Designing a nanobody against a DUF3343 domain-containing protein

How does a binder cover a greasy patch that has charges around it? This site on a DUF3343 domain-containing protein from Eubacteriales sets leucine, proline and methionine beside arginine, aspartate and accessible backbone groups. Burying nonpolar surface is generally favorable, but a polar group that loses its water needs a new partner.

The target sequence is: MNEMYIVSFNSTHHAIKTDKILSENEVTSTTLPTPREITASCGISIRFLYNDIDKVSNILKDNNIEYKGIFHIKRLEDGKKEVKKID

The starting nanobody is: QVQLVETGGGLVQAGGSLRLSCAASGSTSSILAMGWFRQAPGKEREFVATIIWEDGWGYYADSVKGRFTISRDNGKNMVYLQMHSLKPEDTAIYYCAAARKGNRTPWINPDYWGQGTQVTVSS

Predicted starting complex, target first:
Amino acid sequence: MNEMYIVSFNSTHHAIKTDKILSENEVTSTTLPTPREITASCGISIRFLYNDIDKVSNILKDNNIEYKGIFHIKRLEDGKKEVKKID
Amino acid sequence: QVQLVETGGGLVQAGGSLRLSCAASGSTSSILAMGWFRQAPGKEREFVATIIWEDGWGYYADSVKGRFTISRDNGKNMVYLQMHSLKPEDTAIYYCAAARKGNRTPWINPDYWGQGTQVTVSS
């Protein structure tokens, strides 16, 4: 699989809160350090599936959770990565 | 049941390079991620790097970004940690670790651990 979807956070508190809600809703997801392609600074991200984009977005909105962005990242044939912010 | 065996540790001068290897065996089809942690004397064990097995995406602690690279060889169930620009502060026992599918925090609470390999960086 050459692509992934993540939501990135500036706050550890917001990342932890989001992961808890996703776990309670049985959303397949994994917390990870934010990829360098998104920021050089320290951060936490949650990786999730394409089919869950709307669910993740709604959880963030409904709980007033501040986040850096929702990103789609593709690994291209030449090894380069394409980053698109989708929210 | 996953067994992890680390190799490649040793003594290296500051500024040098070293490559660690980890071989996984047993129930490897259930692996979500593999990675490296380290523990310096008198300190708590800390995350270094992890790679998602399915797609080979690597993730790093801030202290090693730009100096360390994690990679994998799916055909051989191997994970590698290439370390460059080593500092005395990188001196530690390095542990290979693996997380099962379903683990939500592979960079905090992996499910399996190797026995560790010593890396010593002299000034």

Numbering runs sequentially along each chain and follows no antibody scheme. Every structure here is predicted, and every outcome is inferred from those predictions, with nothing measured. The nanobody meets the target mainly through its CDR2 and CDR3 loops. Each mutant is compared with the reference, the best design so far, which at first is the starting nanobody.

1. What happens when D55Y puts an aromatic ring in place of an acid in CDR2? Result: the mutant underperforms the reference in silico by a wide margin. Binder Asp55 forms a salt bridge with target Arg47, rests against Met1 and hydrogen-bonds through its backbone to Arg75. With tyrosine, no reliable binding pose is predicted. Lost charge or added bulk could be responsible.

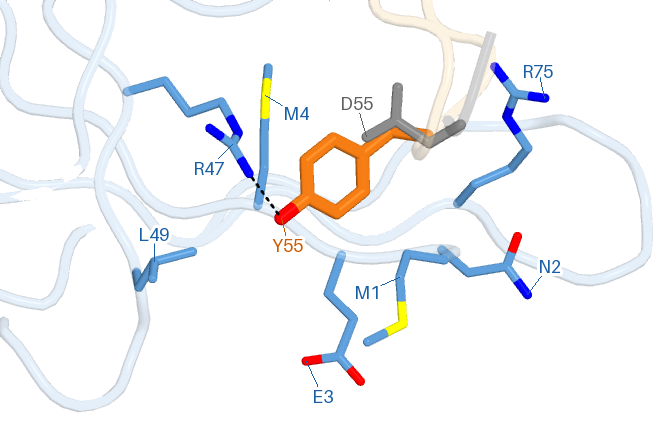
D55Y is shown with the old side chain gray, the new one orange and target residues, including Met1, Arg47 and Arg75, blue. The close-ups each come from a single predicted structure, whose polar contacts are dashed; the text goes by what most predictions agree on, which may be fewer bonds.

2. What of the opposite exchange in the same loop, Y59D? Result: it greatly underperforms in silico. Binder Tyr59 lies against the target's Met4, Leu32, Pro33 and Pro35, whereas the mutant cannot be placed with confidence. A short, charged side chain probably covers this nonpolar patch poorly and is costly to strip of water.

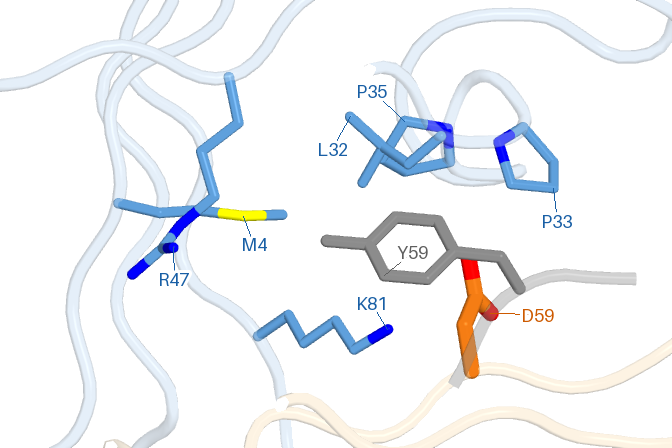
Y59D is shown with target residues including Met4, Leu32, Pro33 and Pro35.

3. Does shortening a CDR2 acid with E54D matter? Result: the mutant is about level with the reference in silico. Binder Glu54 only grazes target Met1, and aspartate makes no lasting contact, so there seems little to gain or lose. Glu54 stays.

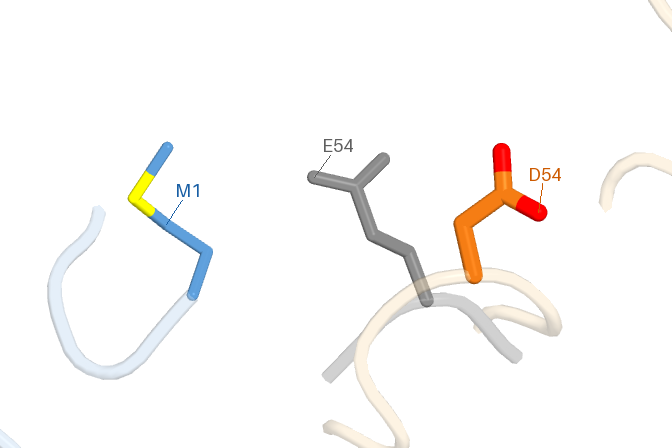
E54D is shown with target Met1.

4. How does CDR3 respond to the larger side chain of N103Y? Result: this mutant underperforms heavily in silico. Binder Asn103 merely brushes target Thr30, yet tyrosine leaves the complex without a dependable pose. That slight contact does not explain so large an effect.

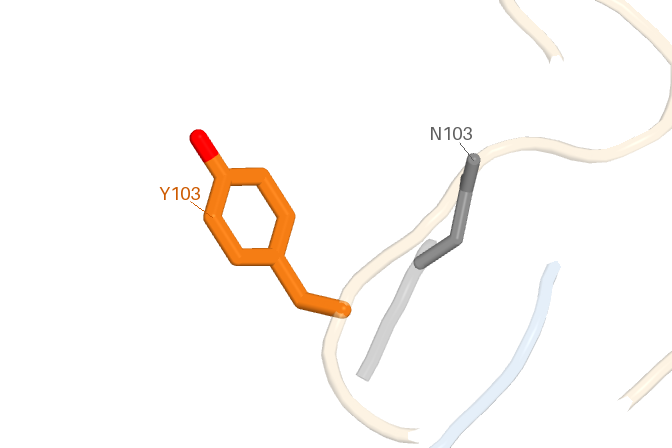
N103Y is laid onto the reference pose, with no target residue close enough to draw.

5. How does a different ring fare in CDR2, with D55W? Result: in silico, it underperforms the reference severely. Binder Asp55 pairs with target Arg47, while the tryptophan mutant has no trustworthy pose. Like tyrosine, tryptophan changes charge and size together, so the causes remain entangled.

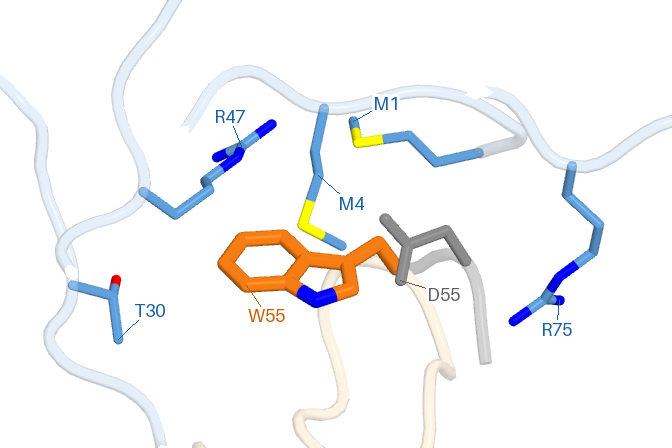
D55W is shown with target residues including Met1, Arg47 and Arg75.

6. What follows when W107D trades a CDR3 ring for an acid? Result: the mutant greatly underperforms in silico. Binder Trp107 hydrogen-bonds to target Thr31, including its backbone, and lies against Leu32, Pro33 and Ile44. The aspartate mutant gives no convincing complex, plausibly because a carboxylate can neither donate a hydrogen bond nor cover those nonpolar residues.

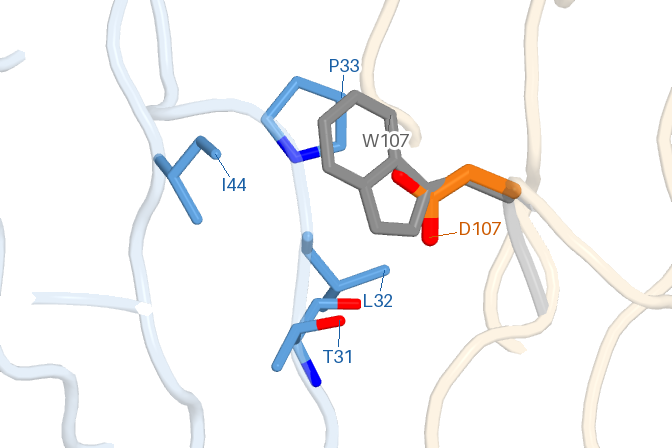
W107D is laid onto the reference pose beside target Thr31, Leu32, Pro33 and Ile44.

7. And if R104I exchanges a long, charged CDR3 side chain for a branched hydrocarbon? Result: it underperforms by a large margin in silico. Binder Arg104 forms a salt bridge with target Asp19, touches Ser23, and hydrogen-bonds to Ser29 and the backbone of Val27, while its own backbone bonds to Thr31. With isoleucine, the pose is uncertain. This polar region probably needs arginine's reach, charge and hydrogen-bond donors.

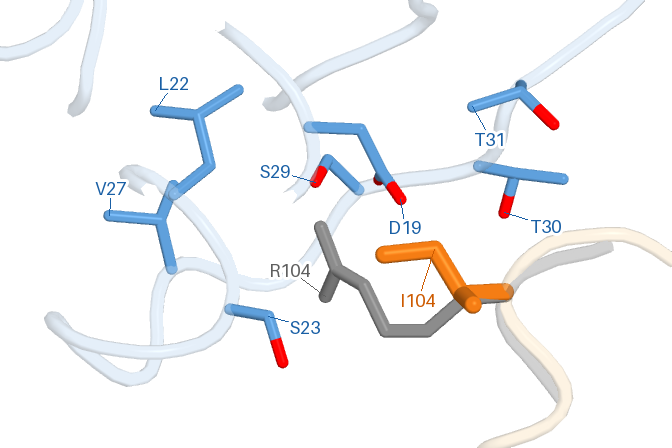
R104I is laid onto the reference pose with target residues including Asp19, Ser23, Val27, Ser29 and Thr31.

8. What does a smaller, more polar ring do in CDR3, with W107H? Result: the mutant outperforms the reference in silico by a wide margin. Binder His107 keeps the hydrogen bond to the backbone of target Thr31 and sits against Thr31, Leu32 and Pro33. Tryptophan's other bond to Thr31 and its contact with target Ile44 disappear, as does a backbone hydrogen bond from binder Arg104 to Thr31. These losses do not explain a gain, though a compact ring may simply fit more easily. This mutant becomes the reference.

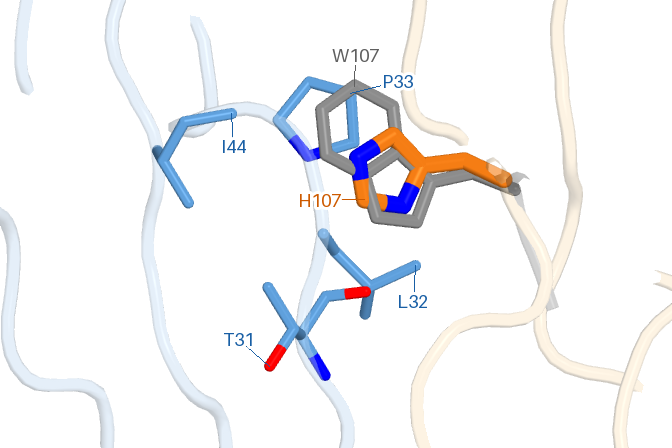
W107H is shown with target Thr31, Leu32, Pro33 and Ile44.

9. Does the kind of ring matter when we make H107Y? Result: mutant and reference perform about equally in silico. Tyrosine loses histidine's hydrogen bond to the target backbone but still covers Thr31, Leu32 and Pro33. Elsewhere, binder framework residue Lys65 gains contact with target Arg36. The ring's packing may count for more than its hydrogen bond. His107 stays.

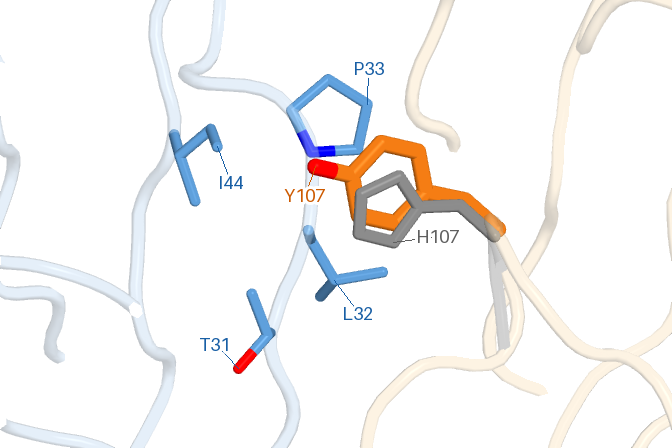
H107Y is shown with target Thr31, Leu32, Pro33 and Ile44.

10. What about H107F, whose ring has no polar group? Result: it roughly matches the reference in silico. Phenylalanine also lacks the hydrogen bond, but keeps the packing against target Thr31, Leu32 and Pro33 and reaches Ile44. The position appears to favor a single aromatic ring, polar or not. His107 is retained.

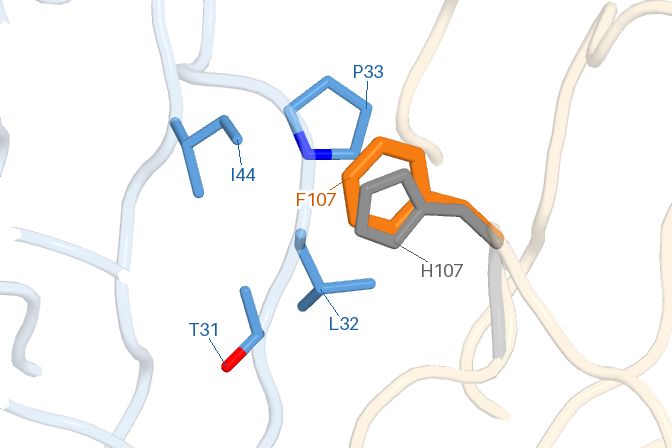
H107F is shown with target Thr31, Leu32, Pro33 and Ile44.

11. What comes of shrinking a CDR2 side chain with W53V? Result: this mutant outperforms the reference in silico. Neither tryptophan nor valine makes a persistent target contact here, and neighboring binder Ile52 loses its contact with target Leu32. The contacts leave the gain unexplained, although an effect on loop shape is possible. Val53 is carried forward with His107.

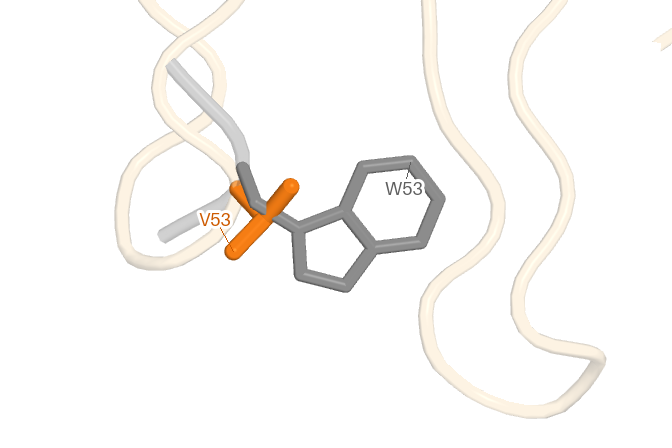
W53V is shown, with no target residue close enough to draw.

12. What if D55N removes a CDR2 charge while keeping nearly the same shape? Result: the mutant underperforms sharply in silico. Binder Asn55 retains the backbone hydrogen bond to target Arg75 but loses the Arg47 salt bridge and the Met1 contact. Target Arg47 also loses its packing with binder Ile52 and a hydrogen bond that binder Tyr59 makes in the current reference. Since bulk hardly changes, the negative charge is probably what this position needs, which also fits D55Y and D55W.

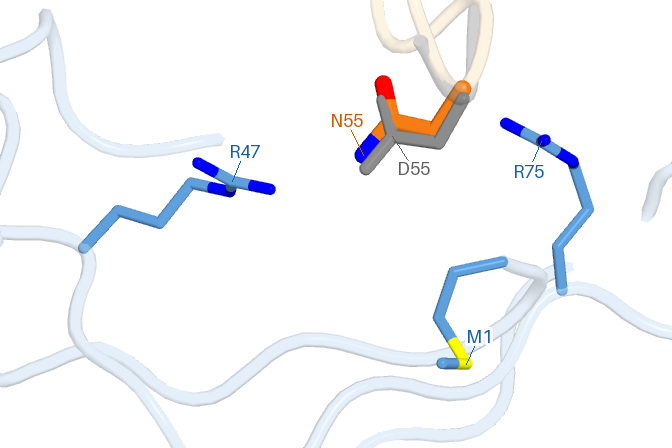
D55N is shown with target Met1, Arg47 and Arg75.

13. How does the start of CDR2 take a long, positive side chain, with T50R? Result: it underperforms the reference greatly in silico. Binder Thr50 makes only glancing contact with target Leu32, and the mutant has no reliable pose. Arginine may crowd the interface or push a charge against nonpolar surface, but the contacts cannot settle this.

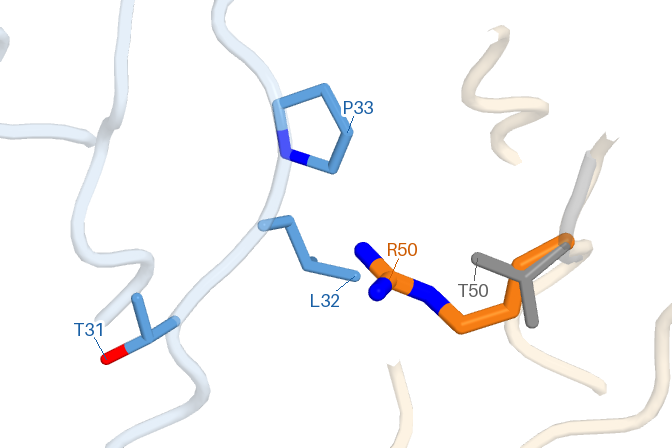
T50R is laid onto the reference pose beside target Thr31, Leu32 and Pro33.

14. How does D55Y behave now that the binder carries Val53 and His107? Result: once again it underperforms heavily in silico. The aspartate that pairs with target Arg47 is gone, and no credible pose emerges. The gains elsewhere apparently cannot make up for that loss.

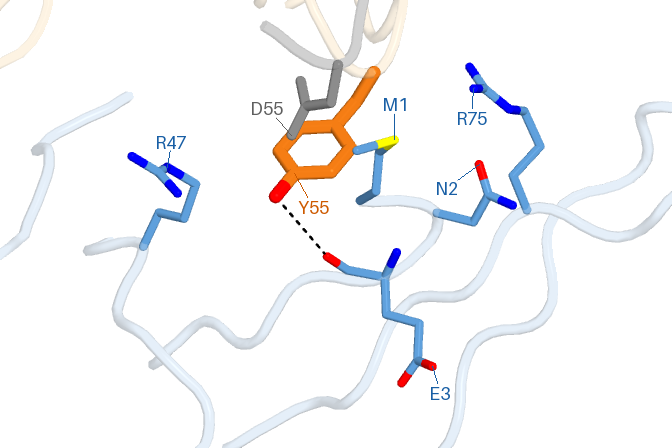
D55Y is shown with target residues including Met1, Arg47 and Arg75.

15. What happens when W57Q swaps a broad CDR2 ring for a flexible amide? Result: in silico, the mutant underperforms by a wide margin. Binder Trp57 spreads across target Glu3, Met4, Ile73, Arg75 and Lys81. Glutamine packs only against Lys81, while hydrogen-bonding to it and to target Glu37. The changes extend further, as binder Asp55 loses target Met1, binder Tyr59 loses target Met4, and binder Arg72 approaches the like charge of target Arg75. Binder Ile52 and Pro106 gain contact with target Leu32, but the new interactions seem a poor substitute for the ring's broad coverage.

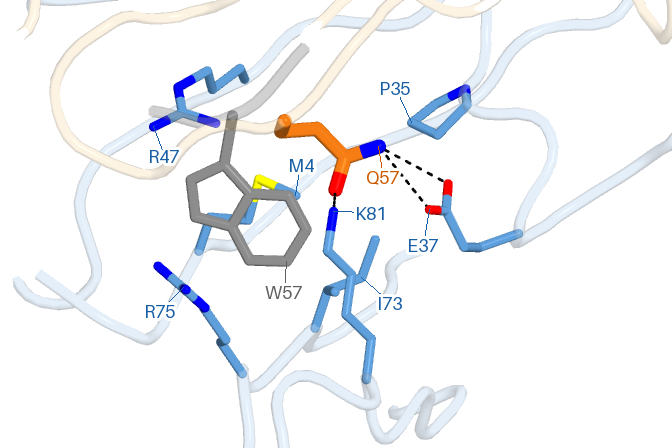
W57Q is shown with target residues including Met4, Glu37, Ile73, Arg75 and Lys81.

16. What does restoring the original CDR3 ring with H107W do alongside Val53? Result: the mutant underperforms the reference in silico. Tryptophan regains its additional hydrogen bond to target Thr31 and its contact with Ile44, and binder Arg104 recovers its lost backbone bond to Thr31. Added contacts need not mean a better design, and the inferred preference for a smaller ring holds here too.

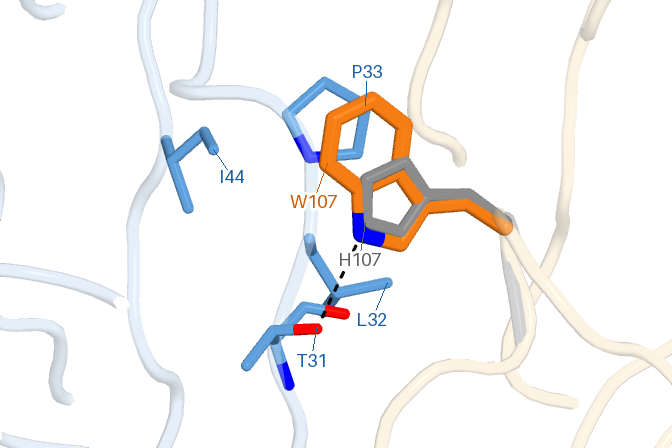
H107W is shown with target Thr31, Leu32, Pro33 and Ile44.

17. Does adding a charge to the binder's CDR1 with L32K change anything? Result: the mutant is roughly on a par with the reference in silico. Binder Leu32 scarcely reaches target Thr30, whereas lysine lies against it and forms a hydrogen bond. That bond may only repay the cost of displacing water. The substitution is not kept.

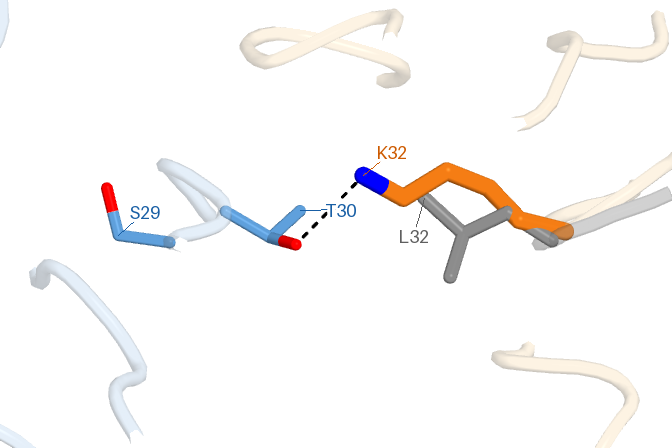
The binder's L32K is shown with target Ser29 and Thr30.

18. What is the effect of removing a hydroxyl from CDR2 with Y59F? Result: the mutant outperforms the reference in silico. Binder Phe59 gives up tyrosine's hydrogen bond to target Arg47 but still covers Met4, Leu32, Pro33 and Pro35. Together with Y59D, this suggests that the patch favors a nonpolar ring and that the hydroxyl costs more than it returns. Phe59 is kept.

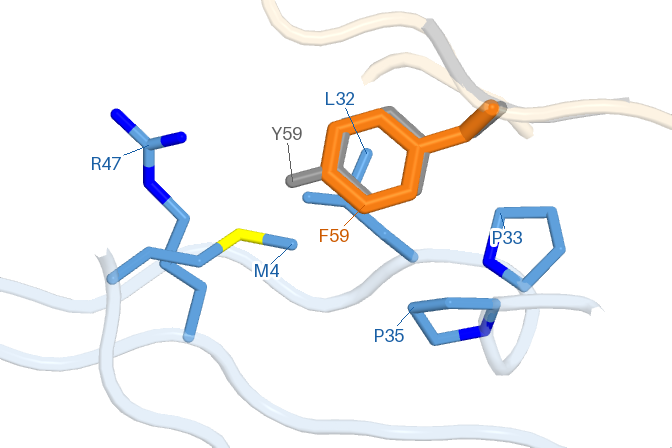
Y59F is shown with target Met4, Leu32, Pro33, Pro35 and Arg47.

The best design overall combines W53V, Y59F and W107H. It far outperforms the starting nanobody in silico, and its interface is predicted with confidence.

Its sequence is: QVQLVETGGGLVQAGGSLRLSCAASGSTSSILAMGWFRQAPGKEREFVATIIVEDGWGFYADSVKGRFTISRDNGKNMVYLQMHSLKPEDTAIYYCAAARKGNRTPHINPDYWGQGTQVTVSS

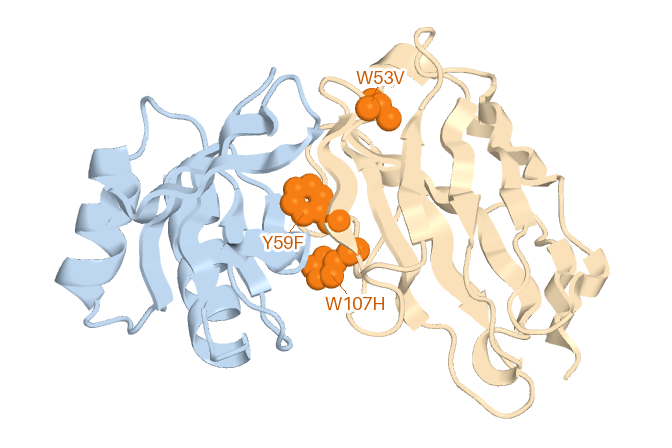
The whole final complex is shown with the target pale blue, the binder pale orange and the side chains that differ from the start as orange spheres.

What, then, does this target want from a binder? The predictions favor complementary charges, with binder Asp55 facing target Arg47 and binder Arg104 reaching target Asp19 and its polar surroundings. They also favor rings matched to their sites: broad Trp57 over target Met4 and Ile73, nonpolar Phe59 over target Met4, Leu32, Pro33 and Pro35, and a single ring at binder position 107, where histidine, tyrosine and phenylalanine do about equally well. Valine is preferred to tryptophan at binder position 53, for reasons the contacts do not reveal. In the final model, binder framework residues Phe47, Asp62 and Lys65 meet target Pro33, Cys42 and Thr34 respectively, though no mutant tests their importance.

For predicted binding, the changes to avoid are neutralizing the binder's Asp55, replacing Arg104 with a hydrocarbon, putting an acid at 59 or 107, and trading Trp57 for an amide. Arginine at 50 and tyrosine at 103 are also strongly disfavored, so a residue that hardly meets the target is not necessarily free to change. Across these mutants, the predictions reward matched charge and well-fitted rings more than additional hydrogen bonds.